# Fitting a minibinder to chloroplast ribosomal protein L21

How does a small protein grip a surface that mixes exposed backbone, greasy side chains and charges? It has to pair the backbone and cover the nonpolar patches without stranding polar groups away from water. That is the problem posed by this site on the chloroplastic 50S ribosomal protein L21.

The target sequence: MSDITNEESHVHDYAILEISGKQFWIEKEKYYDFNYIPLSDLGDKIIFNRILVLKDHNQFYLGQPFLKKVKIEGIILNHFKGPKTIVYKMNPKKKTRKKYGHRQFYTRVFINSFLIL

The starting 93-residue binder: DEYIAIDMSEEEWEKLRKLFKKAKDGNIPFPDSDDKFVIALLLRLIYLIASKGLNLKEAKEFLEKHRKYMSEETYNEFLELAEIFVKKIEELQ

A model of the two together, with the target as the first chain:
Amino acid sequence: MSDITNEESHVHDYAILEISGKQFWIEKEKYYDFNYIPLSDLGDKIIFNRILVLKDHNQFYLGQPFLKKVKIEGIILNHFKGPKTIVYKMNPKKKTRKKYGHRQFYTRVFINSFLIL
Amino acid sequence: DEYIAIDMSEEEWEKLRKLFKKAKDGNIPFPDSDDKFVIALLLRLIYLIASKGLNLKEAKEFLEKHRKYMSEETYNEFLELAEIFVKKIEELQ
């Protein structure tokens, strides 16, 4: 909540990365919730290497398709379940409903630095 | 080595940022989010223009293939960005 002024004073740079077929707008010194990353423990460093775009001031860098000289370092903060969703399945023949709950697993990652090789 | 660097004015940045921000942030991606589709479609369009050399006519054809998934406002915003990127790529040539 109170990070907005701190972020804006330091983060004119951002990147767009791809993981699991989805694209994420990423800024430094913020955390993001990704689909669960298996085999990762709290405190682990991970490296994102599928970087599509890097913005640095007024320069838009577009990878072909990935920026080979850019890596993003993240630190695993937590694994958690998202909100429960209720799904109804209707059997049209019997006009009955089946209710079930589902909770998606997530991995919270703090974005530590952009590494320009 | 293999990248394209493009100068963008503050106004052009705001247009791009606005479209990216229309998609909710990526902190909790949901499987059926239209915002994820919009971001993926925008990035593919930019890649096709910058990396595969699509001209504006071809970019319009690409957008038309996905027309039924877009509001008129979103289509026009994509088209405006396509014009911007085509022009900038031509300036690099």
């Amino acid at each position: 909540m109170s990070d907005i002024t701190n972020e804006e004073s330091h983060v004119h740079d951002y990147a767009i990365l791809e993981i699991s077929g989805k694209q994420f707008w990423i800024e430094k010194e913020k955390y993001y919730d990704f689909n669960y990353i298996p085999l990762s423990d709290l405190g682990d460093k991970i490296i994102f290497n599928r970087i599509l775009v890097l913005k640095d001031h007024n320069q838009f860098y577009l990878g072909q398709p990935f920026l080979k000289k850019v890596k993003i370092e993240g630190i695993i903060l937590n694994h958690f379940k998202g909100p429960k969703t209720i799904v109804y399945k209707m059997n049209p023949k019997k006009k009955t409903r089946k209710k079930y709950g589902h909770r998606q697993f997530y991995t919270r990652v703090f974005i530590n630095s952009f590494l320009i090789l | 080595d293999e990248y394209i660097a493009i100068d963008m004015s503050e106004e052009e940045w705001e247009k791009l940022r606005k479209l990216f921000k229309k998609a909710k942030d990526g902190n909790i991606p949901f499987p059926d989010s239209d915002d994820k589709f919009v971001i993926a479609l925008l990035l593919r369009l930019i890649y096709l223009i910058a990396s595969k050399g699509l001209n504006l006519k071809e970019a319009k054809e690409f957008l038309e293939k996905h027309r039924k998934y877009m509001s008129e406002e979103t289509y026009n915003e994509f088209l405006e960005l396509a014009e911007i990127f085509v022009k900038k790529i031509e300036e690099l040539q």

Every structure and outcome here comes from computation, not from experiment.

The binder's first strand pairs with the target's N58–L62 stretch, while its helices rest on the target's Y14, I16, W25 and F60. Changes always refer to binder residues, and each variant is compared with the parent sequence, the best design so far.

## R17D

How would binding shift if the binder took on R17D? It would probably weaken. R17 lies in the first helix against the target's W25, and with aspartate there, no reliable pose emerges. A short acid may be a poor substitute for arginine's long reach across that ring.

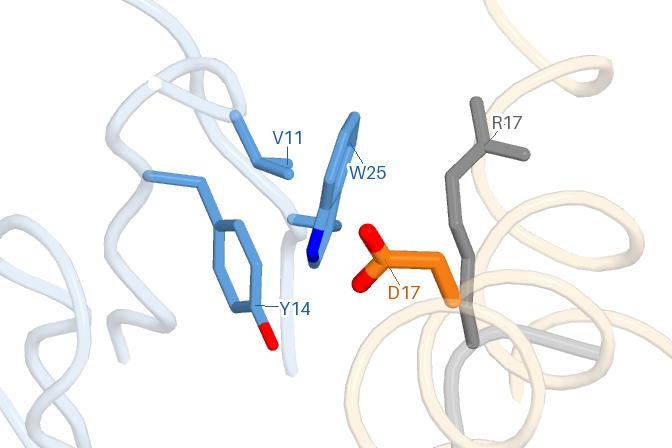
R17D near target V11, Y14 and W25, with the old side chain gray, the new one orange and target residues blue. Throughout, dashed lines are the polar contacts of just the one model drawn; the text goes by what most predictions agree on, which may be fewer bonds.

## M8L/K36N

True or false: M8L/K36N would outperform the parent sequence? True, by prediction. In the loop after the strand, L8 preserves methionine's backbone hydrogen bond to target N58 and its contact with target F60. In the second helix, K36 only grazed target Q23, whereas N36 bonds to its backbone and meets target K22. Either change could be responsible, and both are carried forward.

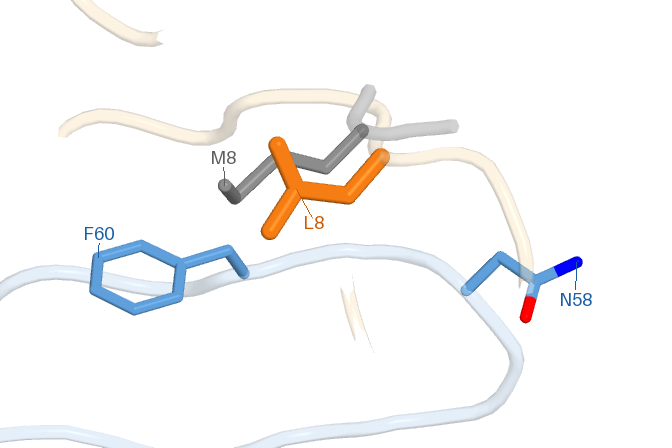
M8L beside target N58 and F60.

## I6Y/W13D

Should we expect I6Y/W13D to boost binding? No, a decline is predicted. Y6 retains the strand's contacts with target F60. In the first helix, W13 touched the target's Y14, K55, N58 and F60, while D13 keeps only K55, through a salt bridge. The pose shifts, and the blame cannot be divided between the changes.

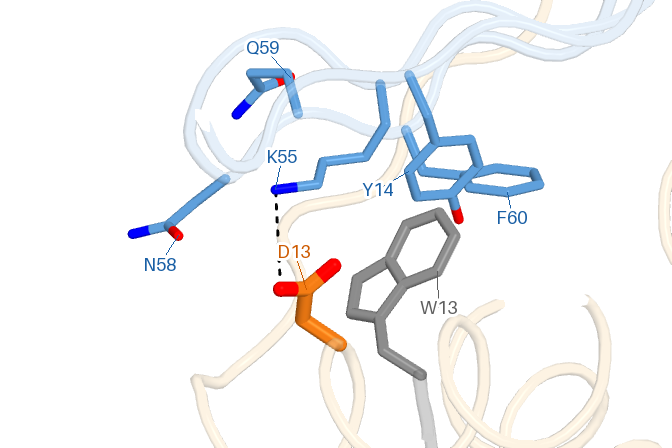
W13D with target Y14, K55, N58, Q59 and F60.

## D1Y/I4H

How is predicted binding affected by D1Y/I4H? Very negatively, with no dependable pose left. The terminal D1 hardly reached target K69, but I4 paired with the backbone of target L62 and leaned on target Q64. The more polar histidine in the strand is the likelier culprit, though it is not tested alone.

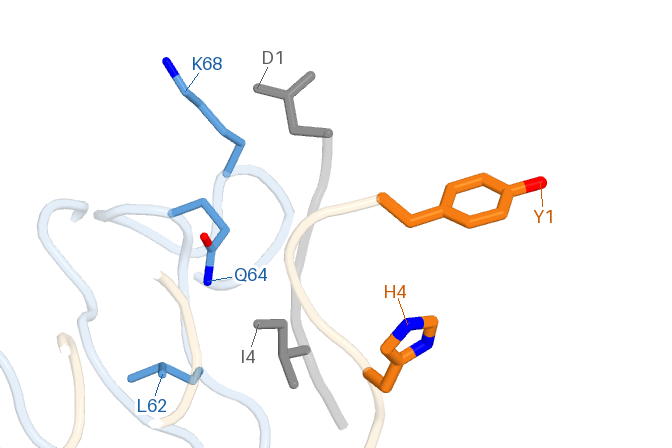
D1Y/I4H laid onto the earlier design's pose, near target L62, Q64 and K68.

## W13S

What would W13S do to binding? It would probably strengthen it greatly. Serine trades tryptophan's broad contacts for a hydrogen bond to target N58. The pose shifts, bringing the binder's R17 against target H12 and Y14, and its F20 against target Y14. Removing bulk may let the helix settle better, although the earlier aspartate variant suggests that shrinking this residue is no guarantee. W13S joins the parent sequence.

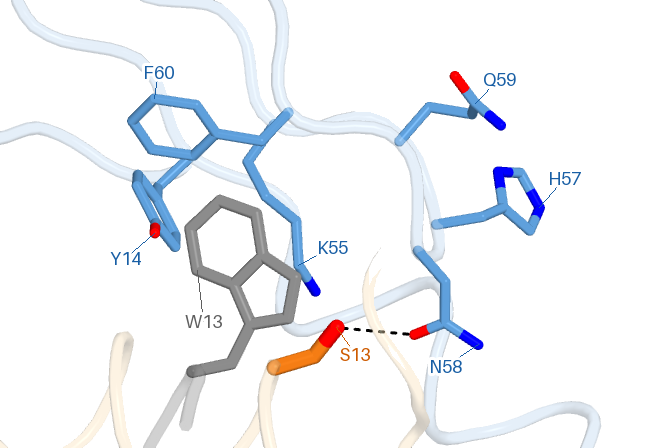
W13S with target Y14, K55, H57, N58, Q59 and F60.

## A5I

True or false: A5I would beat the parent sequence? False, they are predicted to roughly tie. Alanine in the strand already touches target Y61, and isoleucine adds target Q59. The extra surface apparently buys little, so A5 stays.

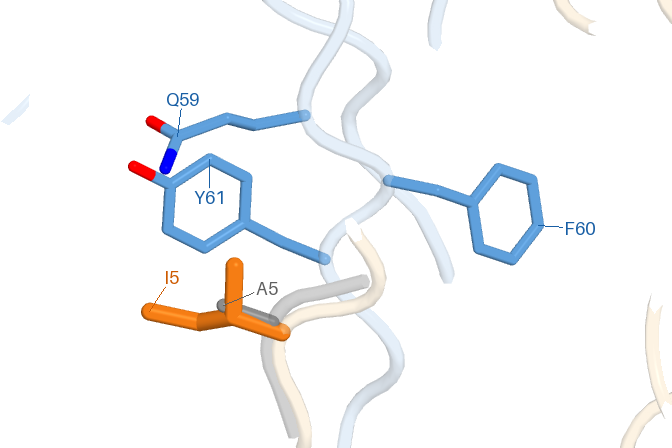
A5I beside target Q59, F60 and Y61.

## R17D/Y47Q

Should we expect a boost from R17D/Y47Q? Yes, one is likely. D17 gives up arginine's contact with target W25 but stays against target H12 and Y14, hydrogen-bonding to Y14 and forming a salt bridge with target K55. Position 47, in the second helix, only brushes the target before and after.

R17D alone fared worse earlier. Replacing W13 may since have given the acid access to its partners, though Y47Q could also contribute. Both changes are kept.

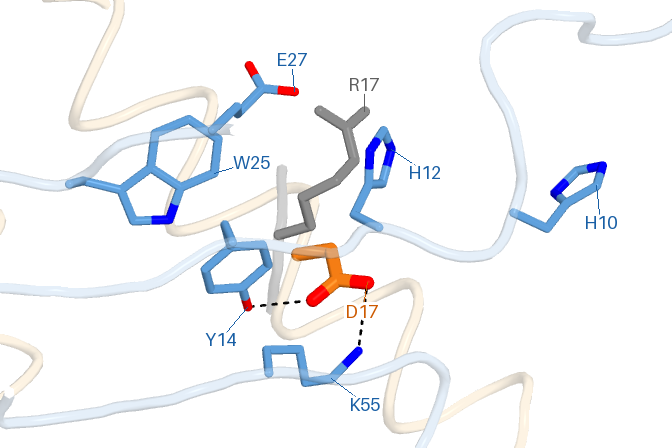
R17D with target H10, H12, Y14, W25, E27 and K55.

## E2F/D7N

How does E2F/D7N affect modelled binding? Hardly at all. Just before the strand, E2 skimmed target Q64, while F2 rests on it and pairs with its backbone. N7, like aspartate, hydrogen-bonds to target Q59, suggesting that this bond needs no charge. Neither change is adopted.

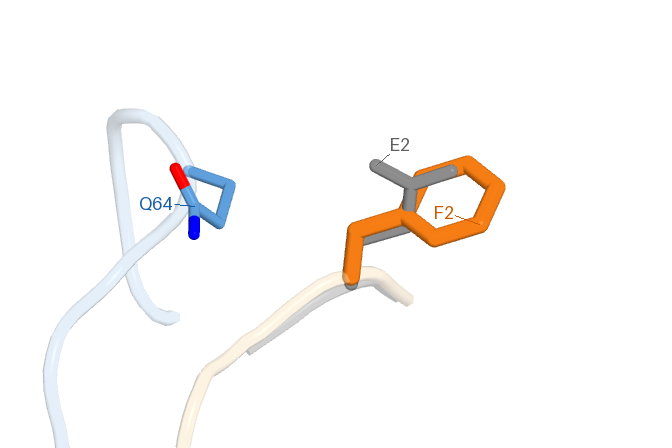
E2F beside target Q64.

## I4G/F85V

How would binding respond to I4G/F85V? It would likely weaken sharply. G4 loses the backbone bond to target L62 and the packing against target L62 and Q64. In the fourth helix, V85 no longer holds target F60 as phenylalanine did. Flexible glycine tends to destabilize strands, but both losses may matter.

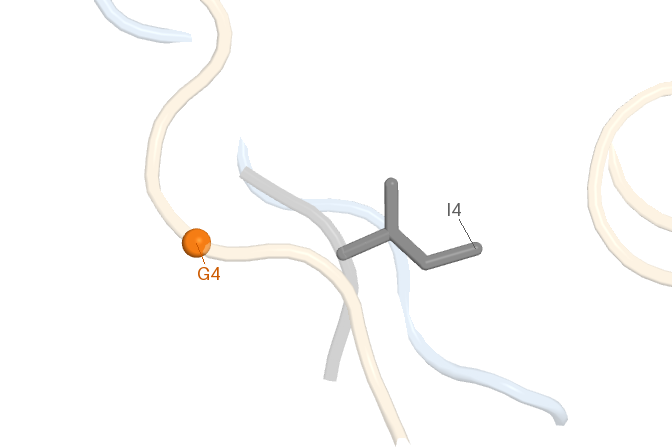
I4G, with the old binder laid onto the new pose and no target residue close enough to draw.

## A5G/L16F

True or false: A5G/L16F would outperform the parent sequence? False, it is predicted to fall far behind. G5 nearly lets go of target Y61. In the first helix, F16 keeps leucine's contact with target F60 but loses target K55, and the binder's I6 stops packing on that same F60. A looser strand, a crowding ring or both could explain this.

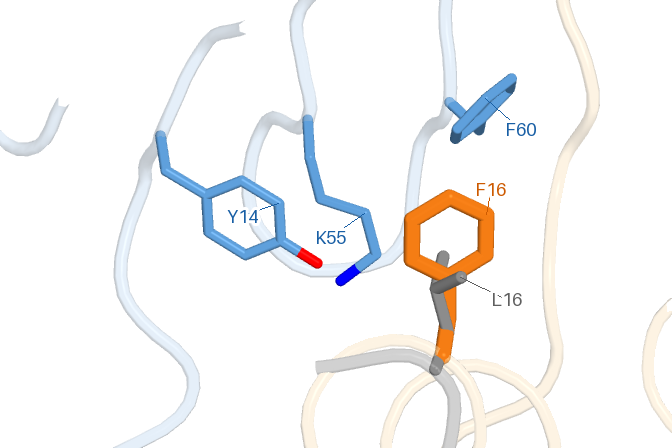
L16F near target Y14, K55 and F60.

## D1E/I39K

Should we expect D1E/I39K to help binding? No, expect a decline. Position 1 has little hold on the target either way. I39, in the second helix, covers target I16 and W25, whereas lysine keeps only W25, and the binder's N36 loses its bond to target Q23. A charge plausibly suits this greasy patch poorly.

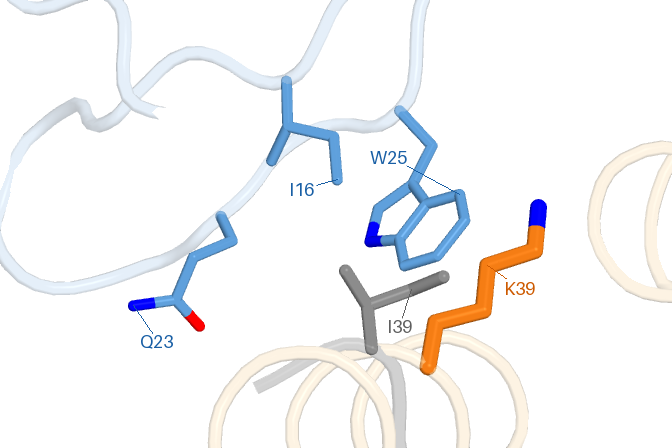
I39K with target I16, Q23 and W25.

## I4N

How is predicted binding affected by I4N? It drops steeply. Asparagine keeps the backbone bond to target L62 but loses isoleucine's packing on target L62 and Q64. This lone change suggests that the position needs a branched, nonpolar, strand-favoring side chain, consistent with the histidine and glycine variants.

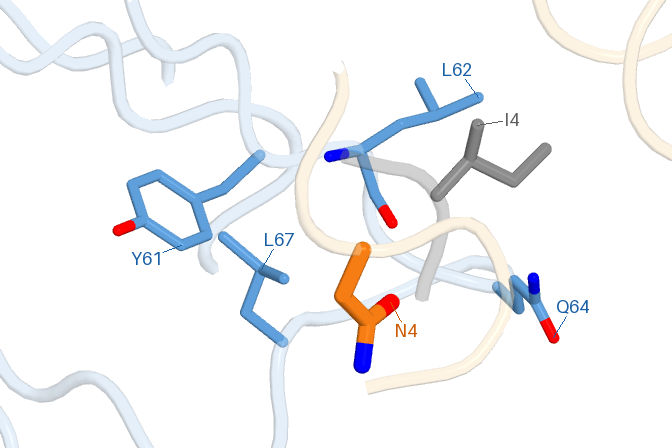
I4N among target Y61, L62, Q64 and L67.

## L8H/L43M

How would binding shift with L8H/L43M? It would probably become far weaker. L8 bonded to the backbone of target N58, and L43 in the second helix sat against target L52. The variant has no trustworthy pose, so its contacts cannot tell us whether the polar ring or the more flexible methionine is responsible.

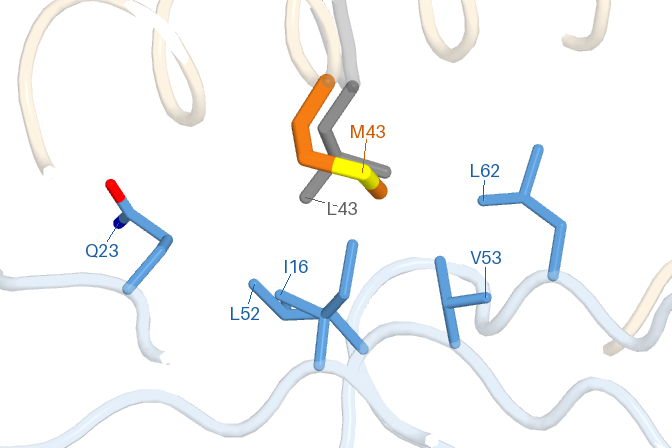
L43M near target I16, Q23, L52, V53 and L62.

## L8Y

True or false: L8Y would improve on the parent sequence? False, it is expected to do much worse. Tyrosine keeps the backbone bond to target N58 and even gains contact with target F60. However, the binder's I46 loses that F60, and its I4 and I39 lose target L62 and W25. A ring here may disturb the surrounding fit, which would also accord with the histidine variant.

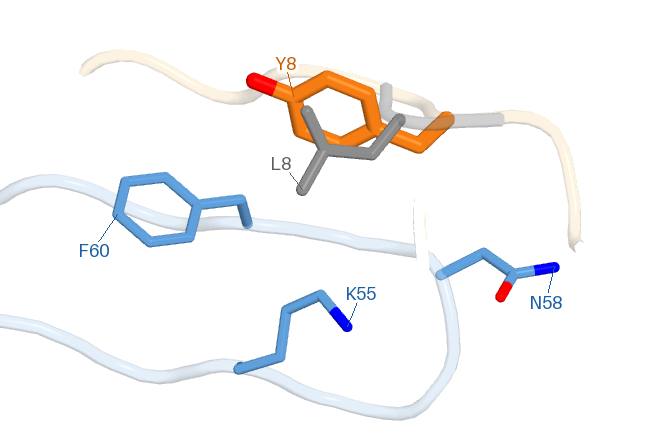
L8Y beside target K55, N58 and F60.

## E10D/L16I

Should we expect E10D/L16I to boost binding? No, little change is predicted. In the first helix, D10 hydrogen-bonds to target N58, which glutamate scarcely touched. I16 gives up leucine's packing on target K55 and F60, only grazing target Y14 and F60. Gain and loss may cancel, and the parent sequence stands.

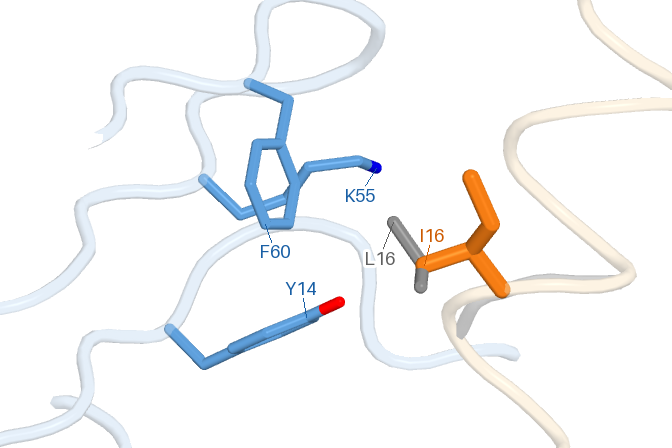
L16I near target Y14, K55 and F60.

## Y3W/N36F

How is modelled binding affected by Y3W/N36F? Negatively. On the strand, W3 keeps target L67 but exchanges target Y61 for K69. F36 spreads over target K22, Q23 and F24, yet cannot make asparagine's hydrogen bond to the Q23 backbone. The larger rings seemingly fail to repay those losses.

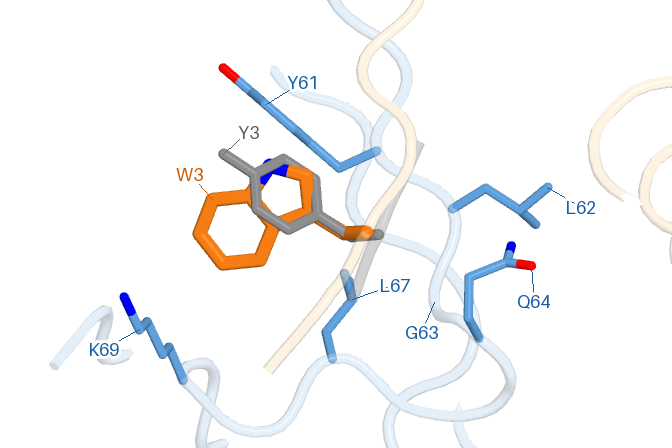
Y3W with target Y61, L62, G63, Q64, L67 and K69.

## F20D/K24R

What would F20D/K24R do to binding? It would likely weaken it. F20, in the first helix, covers the target's Y14, I16 and W25. D20 keeps only W25, adding a hydrogen bond, and brings its charge close to the target's acidic E27. R24 stays on target W25 like lysine, forms a salt bridge with that E27 and hydrogen-bonds to target Y32. Lost nonpolar cover and charge repulsion probably outweigh these gains.

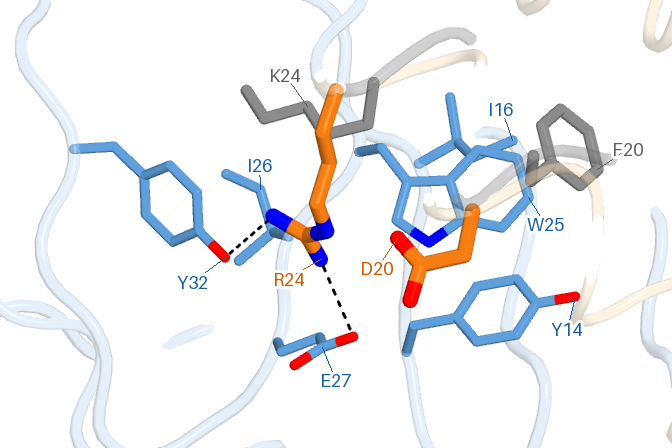
F20D/K24R with target Y14, I16, W25, I26, E27 and Y32.

## What this target wants

The best design carries M8L/W13S/R17D/K36N/Y47Q. It is predicted to bind far better than the start, with a confidently modelled interface.

Its sequence: DEYIAIDLSEEESEKLDKLFKKAKDGNIPFPDSDDNFVIALLLRLIQLIASKGLNLKEAKEFLEKHRKYMSEETYNEFLELAEIFVKKIEELQ

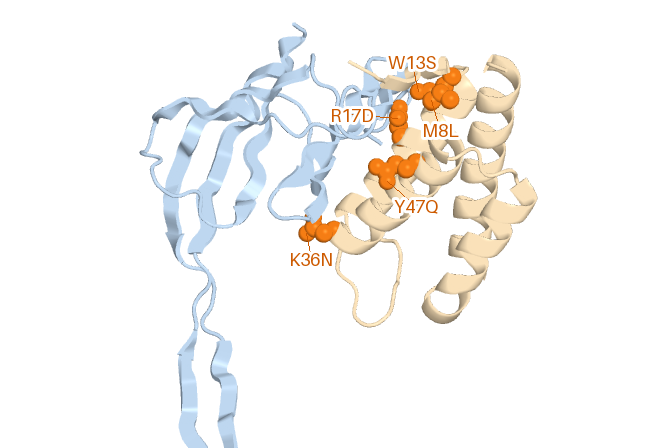
The final complex, with the target pale blue, the binder pale orange and side chains that differ from the start as orange spheres.

The predictions favor a binder whose I4, I6 and L8 pair with the backbone of target L62, F60 and N58. Isoleucine suits position 4, and leucine suits position 8. They also favor nonpolar cover: binder Y3 and A5 on target Y61, binder L16, I46 and F85 around target F60, binder F20 and I39 over target I16 and W25, and binder L43 on target L52.

Short polar side chains complete the favored interface. Binder S13 bonds to target K55 and N58, binder N36 reaches the backbone of target Q23, and binder D17 engages target Y14 and K55, an arrangement seen only with S13 and Q47 present.

The predictions argue most directly against asparagine at position 4 and tyrosine at 8 or tryptophan at 13. With less certainty, because the changes came in pairs, they discourage glycine in the strand, charges at 20 or 39, and larger rings at 3, 16 or 36. Extra contact alone does not promise a better design.